Side-chain swaps in a nanobody against a Lactobacillaceae transcription regulator

The starting design is a nanobody (VHH) that sits across helices and neighbouring loops of a Lactobacillaceae transcription regulator, using all three CDRs and part of its framework. All structures and binding outcomes here are computed, not measured.

Target: MQIDHVSGQPYYAQLVEGVKQDVEHGILQVDDQLPSVREMARQHLLNPNTVSKAYKQLEAQQVIRTVPGKGTYVNAFNPTSVRTELQKRLQQIVSQAQQAGISFNEMRGWLDQMEGTTL

Starting design: EVQLVESGGGVVQPGGSLRLSCAASGFTISNFDMYWYRQAAGIERELIASIFVDGSTAYVDSVKGRFTISRDNSENTMYLQMNSLRAEDTGLYYCAALEVPRDPYSIDVTQYWGQGTLVTVSS

Folding the sequences together gives this model.
């Protein structure tokens, strides 16, 4: 992965996205070991605090895990888990909409309107 | 108490040279990764040079070939020799020290900072 020192995008955000893309594209596989914070910072000419922040964010998102004394490893990417979490968030939105008197027909209309603007 | 004190900043003409010093107390610099950062007005602080525990060095492209980081363990002091200075080198220069963790795989870091020394490159 590449870090763009010129773009103005925060380096920790680039690092988080780069690891996620490498996992998604199969460059990093489940149980692959990432470099240590010091090694990653050295390889990319980054502040170690920036790398620590990125690793903590990746760990909070369950993309990686840290095993004390052994290393930092890639977790399995689970599209079913992502689907389940999104379904749960949608259920919360639907419940709130129904309490406000909004019909399912109206909510279907919202989805229809969104279909042409997907990013 | 851990302290880092930068010195050697000043006003210099383009093409000139300065040597910055970072005197450390409360720890032994040979056991730490050491860094120089630069902050221009209105811009985030940027890493420019590193010297690691193993003695190896690294530089960002904008200073490579012009700046040299070094350390003197007997004086517990890190240096930045800056040559061929340009107007865009103007800024506040900070030194920093990274404590090497006992568990090399810990994702937590402890880093110490100096207060900075000002370098102004103007004709």
């Amino acid at each position: 992965m590449q870090i763009d020192h010129v773009s103005g995008q925060p380096y920790y955000a680039q690092l988080v996205e780069g690891v996620k893309q490498d996992v998604e594209h199969g460059i990093l596989q489940v149980d692959d070991q990432l470099p240590s914070v010091r090694e990653m910072a050295r390889q990319h000419l980054l502040n170690p605090n920036t790398v620590s922040k990125a690793y903590k964010q990746l760990e909070a998102q369950q993309v990686i895990r840290t095993v004390p004394g052994k290393g930092t490893y890639v977790n399995a990417f689970n599209p079913t888990s992502v689907r389940t979490e999104l379904q749960k968030r949608l259920q919360q939105i639907v419940s709130q909409a129904q309490q406000a008197g909004i019909s399912f027909n109206e909510m279907r209309g919202w989805l229809d309107q969104m279909e042409g603007t997907t990013l | 108490e851990v302290q880092l004190v930068e010195s050697g900043g000043g006003v210099v003409q383009p093409g000139g040279s300065l040597r910055l010093s970072c005197a450390a107390s409360g720890f032994t610099i040979s056991n730490f990764d050491m860094y120089w950062y630069r902050q221009a007005a209105g811009i985030e602080r940027e890493l420019i040079a590193s010297i690691f525990v193993d003695g190896s060095t690294a530089y960002v492209d904008s200073v490579k070939g012009r700046f040299t980081i070094s350390r003197d363990n007997s004086e517990n002091t890190m240096y930045l020799q800056m040559n061929s200075l340009r107007a865009e080198d103007t800024g506040l220069y900070y030194c920093a020290a990274l404590e090497v963790p006992r568990d090399p795989y810990s994702i937590d870091v402890t880093q110490y900072w100096g207060q900075g020394t000002l370098v102004t490159v103007s004709s």

Numbering runs sequentially along each chain, not by an antibody scheme. Binder Asp33, Asp54 and Asp108 form salt bridges with target Arg38, Arg42 and Lys56, respectively. Binder Tyr35, Leu98 and Val109 gather around target Pro48, while CDR3 reaches the target's Gly69 to Gly71 stretch and the helix bearing Ser52 and Tyr55. Each variant is made from, and compared with, the parent sequence, meaning the best design so far.

Summed up briefly, the prediction for p.Tyr35Lys is far worse. This CDR1 tyrosine rests on target Pro48, and with lysine the model finds no reliable placement for the binder. A positive charge may be unwelcome near the target's arginines, but there are no new contacts to check.

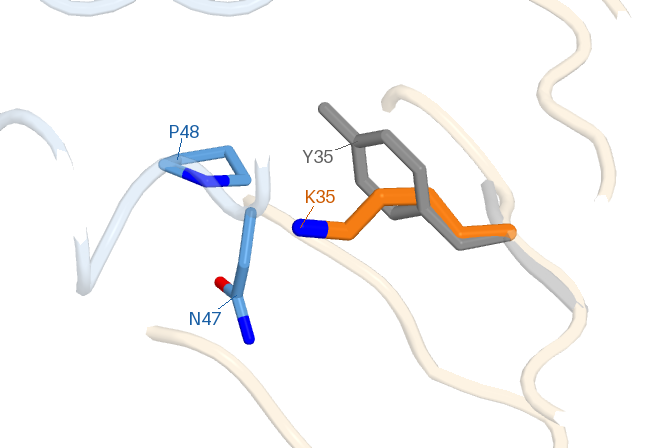
p.Tyr35Lys laid onto the parent's pose, with the old side chain gray, the new one orange, and target Asn47 and Pro48 blue. The close-ups each come from a single predicted structure, whose polar contacts are dashed; the text follows the consensus of the predictions, so the two can differ.

Predicted binding by the p.Ile107Asp variant trails far behind that of the parent sequence. In CDR3, isoleucine lies against target Val37, Tyr55 and Lys56. Aspartate keeps the Lys56 contact and a backbone hydrogen bond to target Ser52, but loses the other two and sits near target Glu59. Lost hydrophobic packing and charge repulsion probably both contribute.

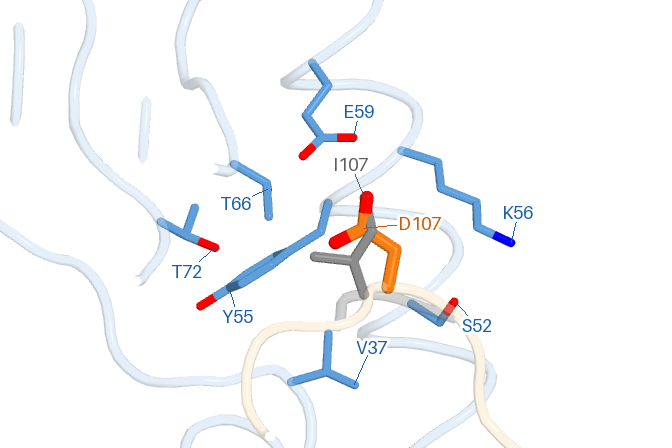
p.Ile107Asp with target Val37, Ser52, Tyr55, Lys56 and Glu59.

Here's what p.Ile107Leu does to this binder: it raises predicted affinity. Leucine keeps the backbone bond to target Ser52 and the packing against Tyr55 and Lys56, though it gives up Val37. Its different branching may fit the helix more comfortably, but the contacts alone don't explain the gain. Leu107 joins the parent sequence.

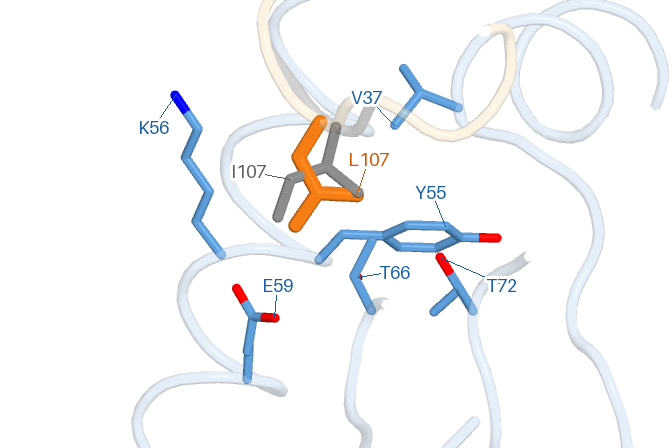
p.Ile107Leu with target Val37, Tyr55 and Lys56.

Bottom line on p.Val53Ile: modelled binding is essentially unaffected. Either side chain at this CDR2 position only grazes target Arg38, so the extra carbon seems to have little to do. Val53 stays.

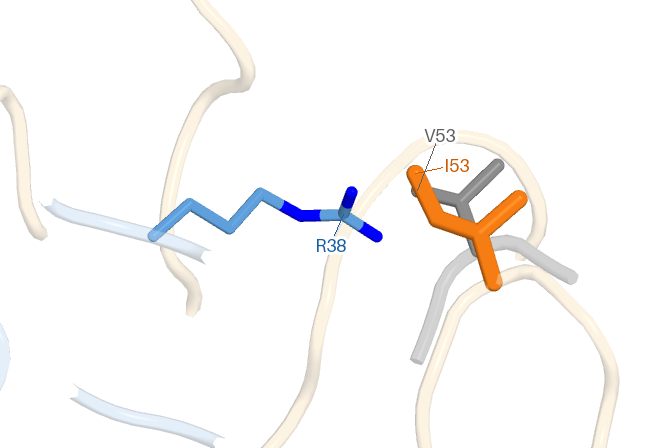
p.Val53Ile beside target Arg38.

Applied to this binder, p.Tyr35Ser is predicted to be beneficial for binding. Serine gives up the ring's contact with target Pro48 and finds no lasting partner. Elsewhere, binder Leu98 gains packing against target Arg38 and binder Tyr105 a hydrogen bond to target Gln33, while binder Asp33 loses packing against Arg38 but keeps its salt bridge. A small, neutral residue may let its neighbours settle in a way that bulky tyrosine and charged lysine do not. Ser35 is carried forward alongside Leu107.

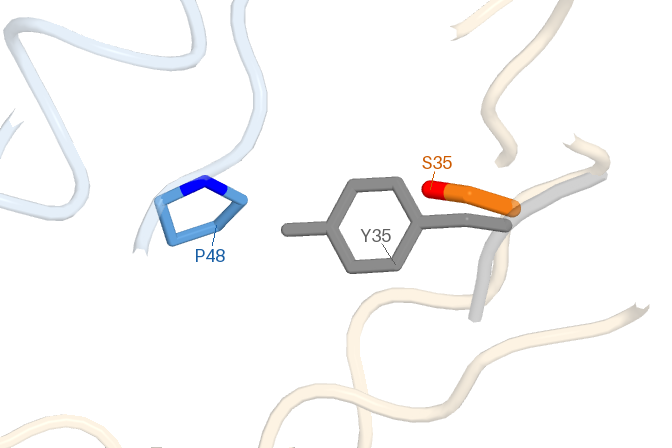
p.Tyr35Ser beside target Pro48.

In two words, the computed verdict on p.Asp103Arg is much worse. The CDR3 aspartate hydrogen-bonds to the backbone of target Gly69, whereas the arginine variant yields no trustworthy pose. A long, positive side chain is probably a poor substitute for a short hydrogen-bond acceptor at this loop.

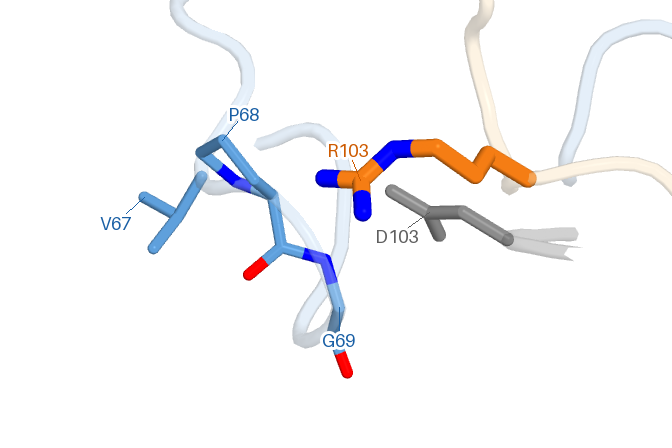
p.Asp103Arg laid onto the parent's pose, with target Val67, Pro68 and Gly69.

Modelled binding by the p.Asp33Leu variant falls far short of the parent's. The CDR1 salt bridge to target Arg38 disappears, and leucine makes no consistent contact. The binder shifts, separating its Val100 from target Arg38 and its Tyr105 from target Gln33, which suggests that the charge pair helps position CDR3 too.

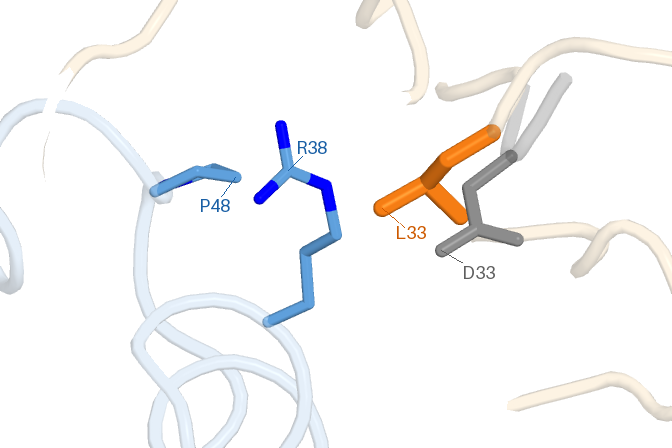
p.Asp33Leu with target Arg38 and Pro48.

What p.Leu107His does to this binder is lower its expected affinity. Histidine retains leucine's contacts with target Ser52, Tyr55 and Lys56, reaches Val37, and adds hydrogen bonds to Glu59, Thr66 and Thr72. These extra contacts don't account for the decline. Perhaps stripping water from a polar ring costs more than the bonds return, consistent with aspartate also faring poorly here.

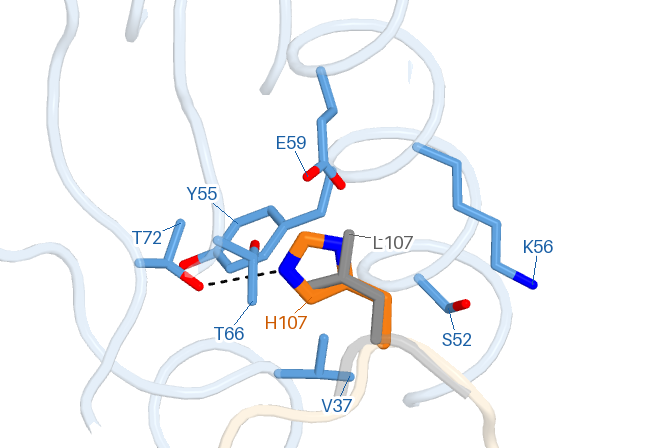
p.Leu107His with target Val37, Tyr55, Glu59, Thr66 and Thr72.

The bottom line on p.Ser56Tyr is little change in predicted binding. This CDR2 swap trades a hydrogen bond to target Arg42 for packing against the same residue. Binder Tyr37 gains a hydrogen bond to target Asn47 and binder Ala58 settles against target Leu45, but binder Tyr105 loses its bond to target Gln33. The changes appear to cancel, and Ser56 stays.

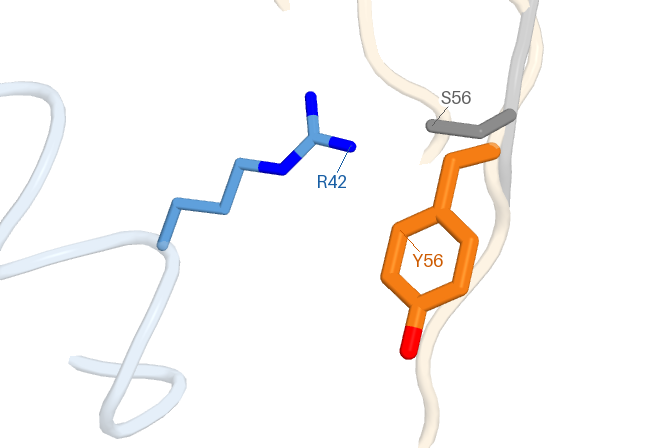
p.Ser56Tyr beside target Arg42.

In this binder, p.Asp33Met is predicted to be highly detrimental to binding. Methionine leans on target Pro48 instead of pairing with Arg38. Binder Pro101 replaces Val100 against that arginine, and binder Tyr105 lets go of target Gln33. Nonpolar contact apparently cannot make up for the salt bridge.

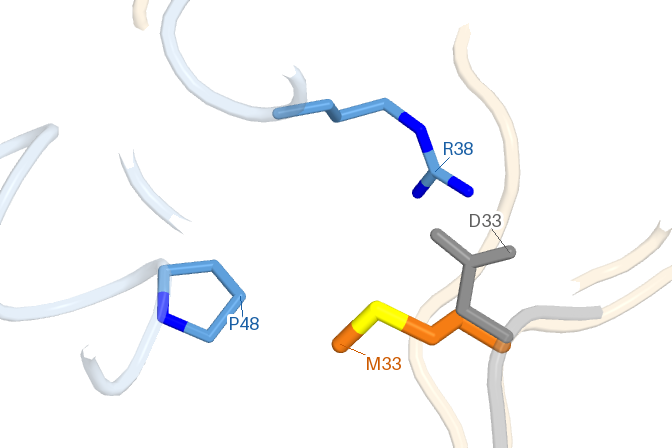
p.Asp33Met with target Arg38 and Pro48.

In a word, the prediction for p.Ala58Asn is neutral. The CDR2 alanine only brushes target Leu45, while asparagine packs against it and hydrogen-bonds to the backbone of target Arg42. The new bond may merely replace one to water. The swap is not kept.

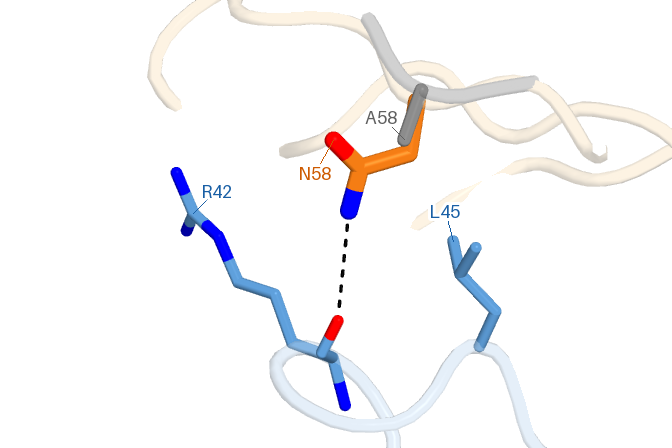
p.Ala58Asn with target Arg42 and Leu45.

Computed binding by the p.Asp103Thr variant trails that of the parent sequence. The hydrogen bond to the backbone of target Gly69 is lost, and threonine holds no stable contact. Since a small polar residue and a large positive one both fall short, aspartate's particular reach and charge seem to matter.

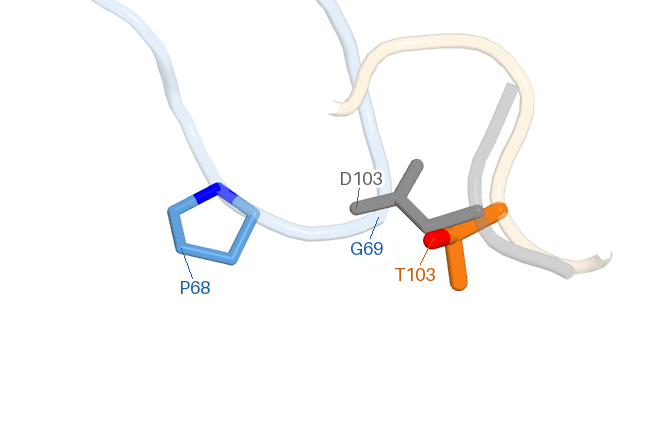
p.Asp103Thr with target Pro68 and Gly69.

Here's what p.Asp33Ile does: it sharply lowers modelled affinity. With the bridge to target Arg38 gone, the binder moves, and isoleucine lands on target Gln91 and Ser95, outside the original site. Binder Asp54 and Ser56 lose their bonds to target Arg42, and binder Leu47 leaves target Leu46. As with leucine and methionine, the likely cause is the missing negative charge.

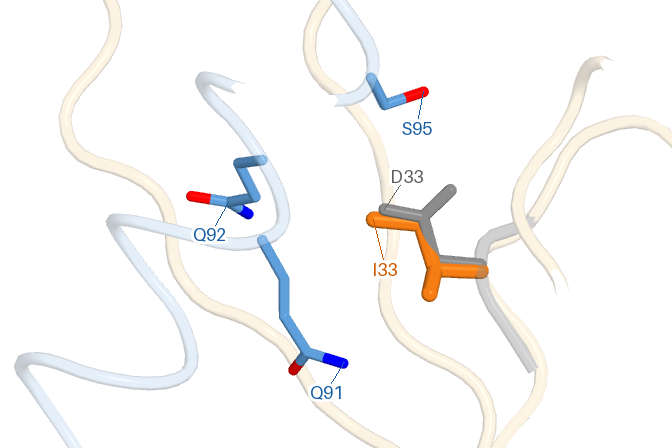
p.Asp33Ile with the parent laid onto the new pose, beside target Gln91, Gln92 and Ser95.

Bottom line on p.Tyr59Val: about the same predicted binding. Both residues at this CDR2 position merely skim target Leu45, so the ring probably contributes little. Neighbouring binder Ala58 gains packing against Leu45 without evident benefit, and Tyr59 stays.

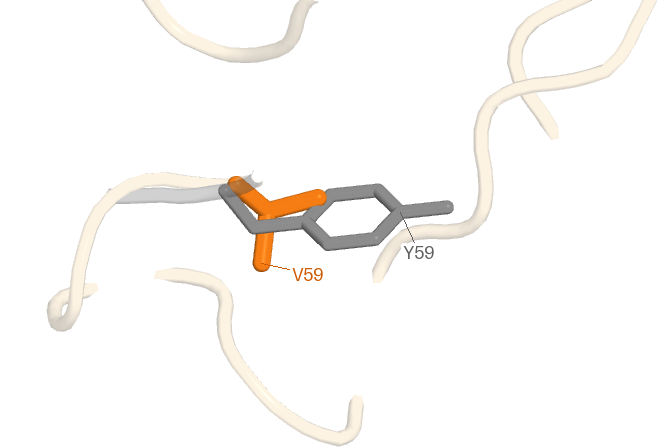
p.Tyr59Val, with no target residue near enough to draw.

Applied to the parent sequence, p.Val109Thr is predicted to be neutral for binding. The CDR3 valine touches target Pro48 and Asn49. Threonine, similar in shape, keeps the first contact and turns the second into a hydrogen bond, apparently an even trade. Val109 is retained.

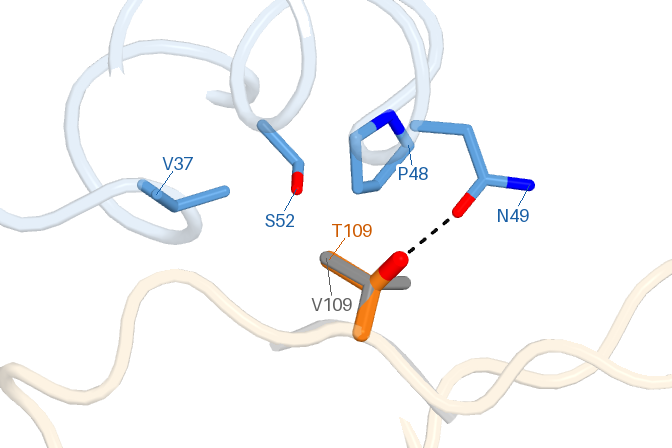
p.Val109Thr with target Val37, Pro48, Asn49 and Ser52.

One word covers the modelled effect of p.Leu98Val: neutral. The shorter CDR3 side chain still meets target Pro48 but no longer reaches Arg38. Binder Tyr37 and Gln111 gain hydrogen bonds to target Asn47, which may offset the loss. Leu98 remains.

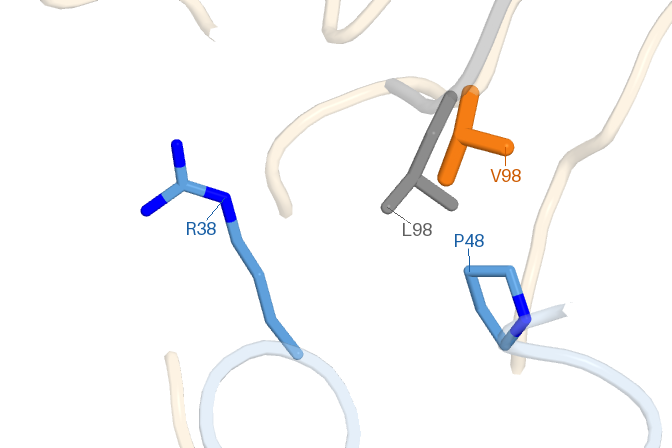
p.Leu98Val with target Arg38 and Pro48.

The best design overall is p.Tyr35Ser + p.Ile107Leu. It is predicted to bind far better than the starting design, and its interface is modelled with confidence.

Final design: EVQLVESGGGVVQPGGSLRLSCAASGFTISNFDMSWYRQAAGIERELIASIFVDGSTAYVDSVKGRFTISRDNSENTMYLQMNSLRAEDTGLYYCAALEVPRDPYSLDVTQYWGQGTLVTVSS

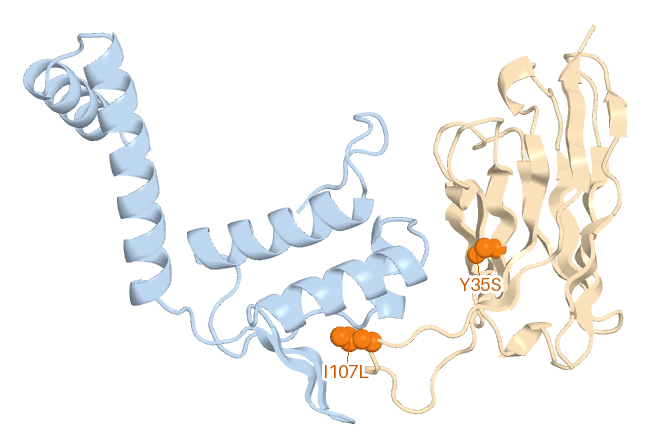
The whole final complex, with the target pale blue, the binder pale orange, and the side chains from p.Tyr35Ser + p.Ile107Leu as orange spheres.

Against this target, the predictions favor acidic side chains facing its basic residues, with nonpolar packing between them. The clearest case is binder Asp33 opposite target Arg38, and binder Asp103 is also favored for its bond to the backbone of target Gly69. Binder Asp54 and Asp108 pair with target Arg42 and Lys56, and binder Phe52 and Tyr105 supply aromatic packing, though no swap tests these four.

Binder position 107 does best with an aliphatic residue, leucine ahead of isoleucine, and position 35 with small, neutral serine. Positions 53, 56, 58, 59, 98 and 109 each tolerate the swap tried without clear gain. The predictions argue against hydrophobic residues at 33, lysine at 35, arginine or threonine at 103, and aspartate or histidine at 107, even where the newcomer offers more hydrogen bonds.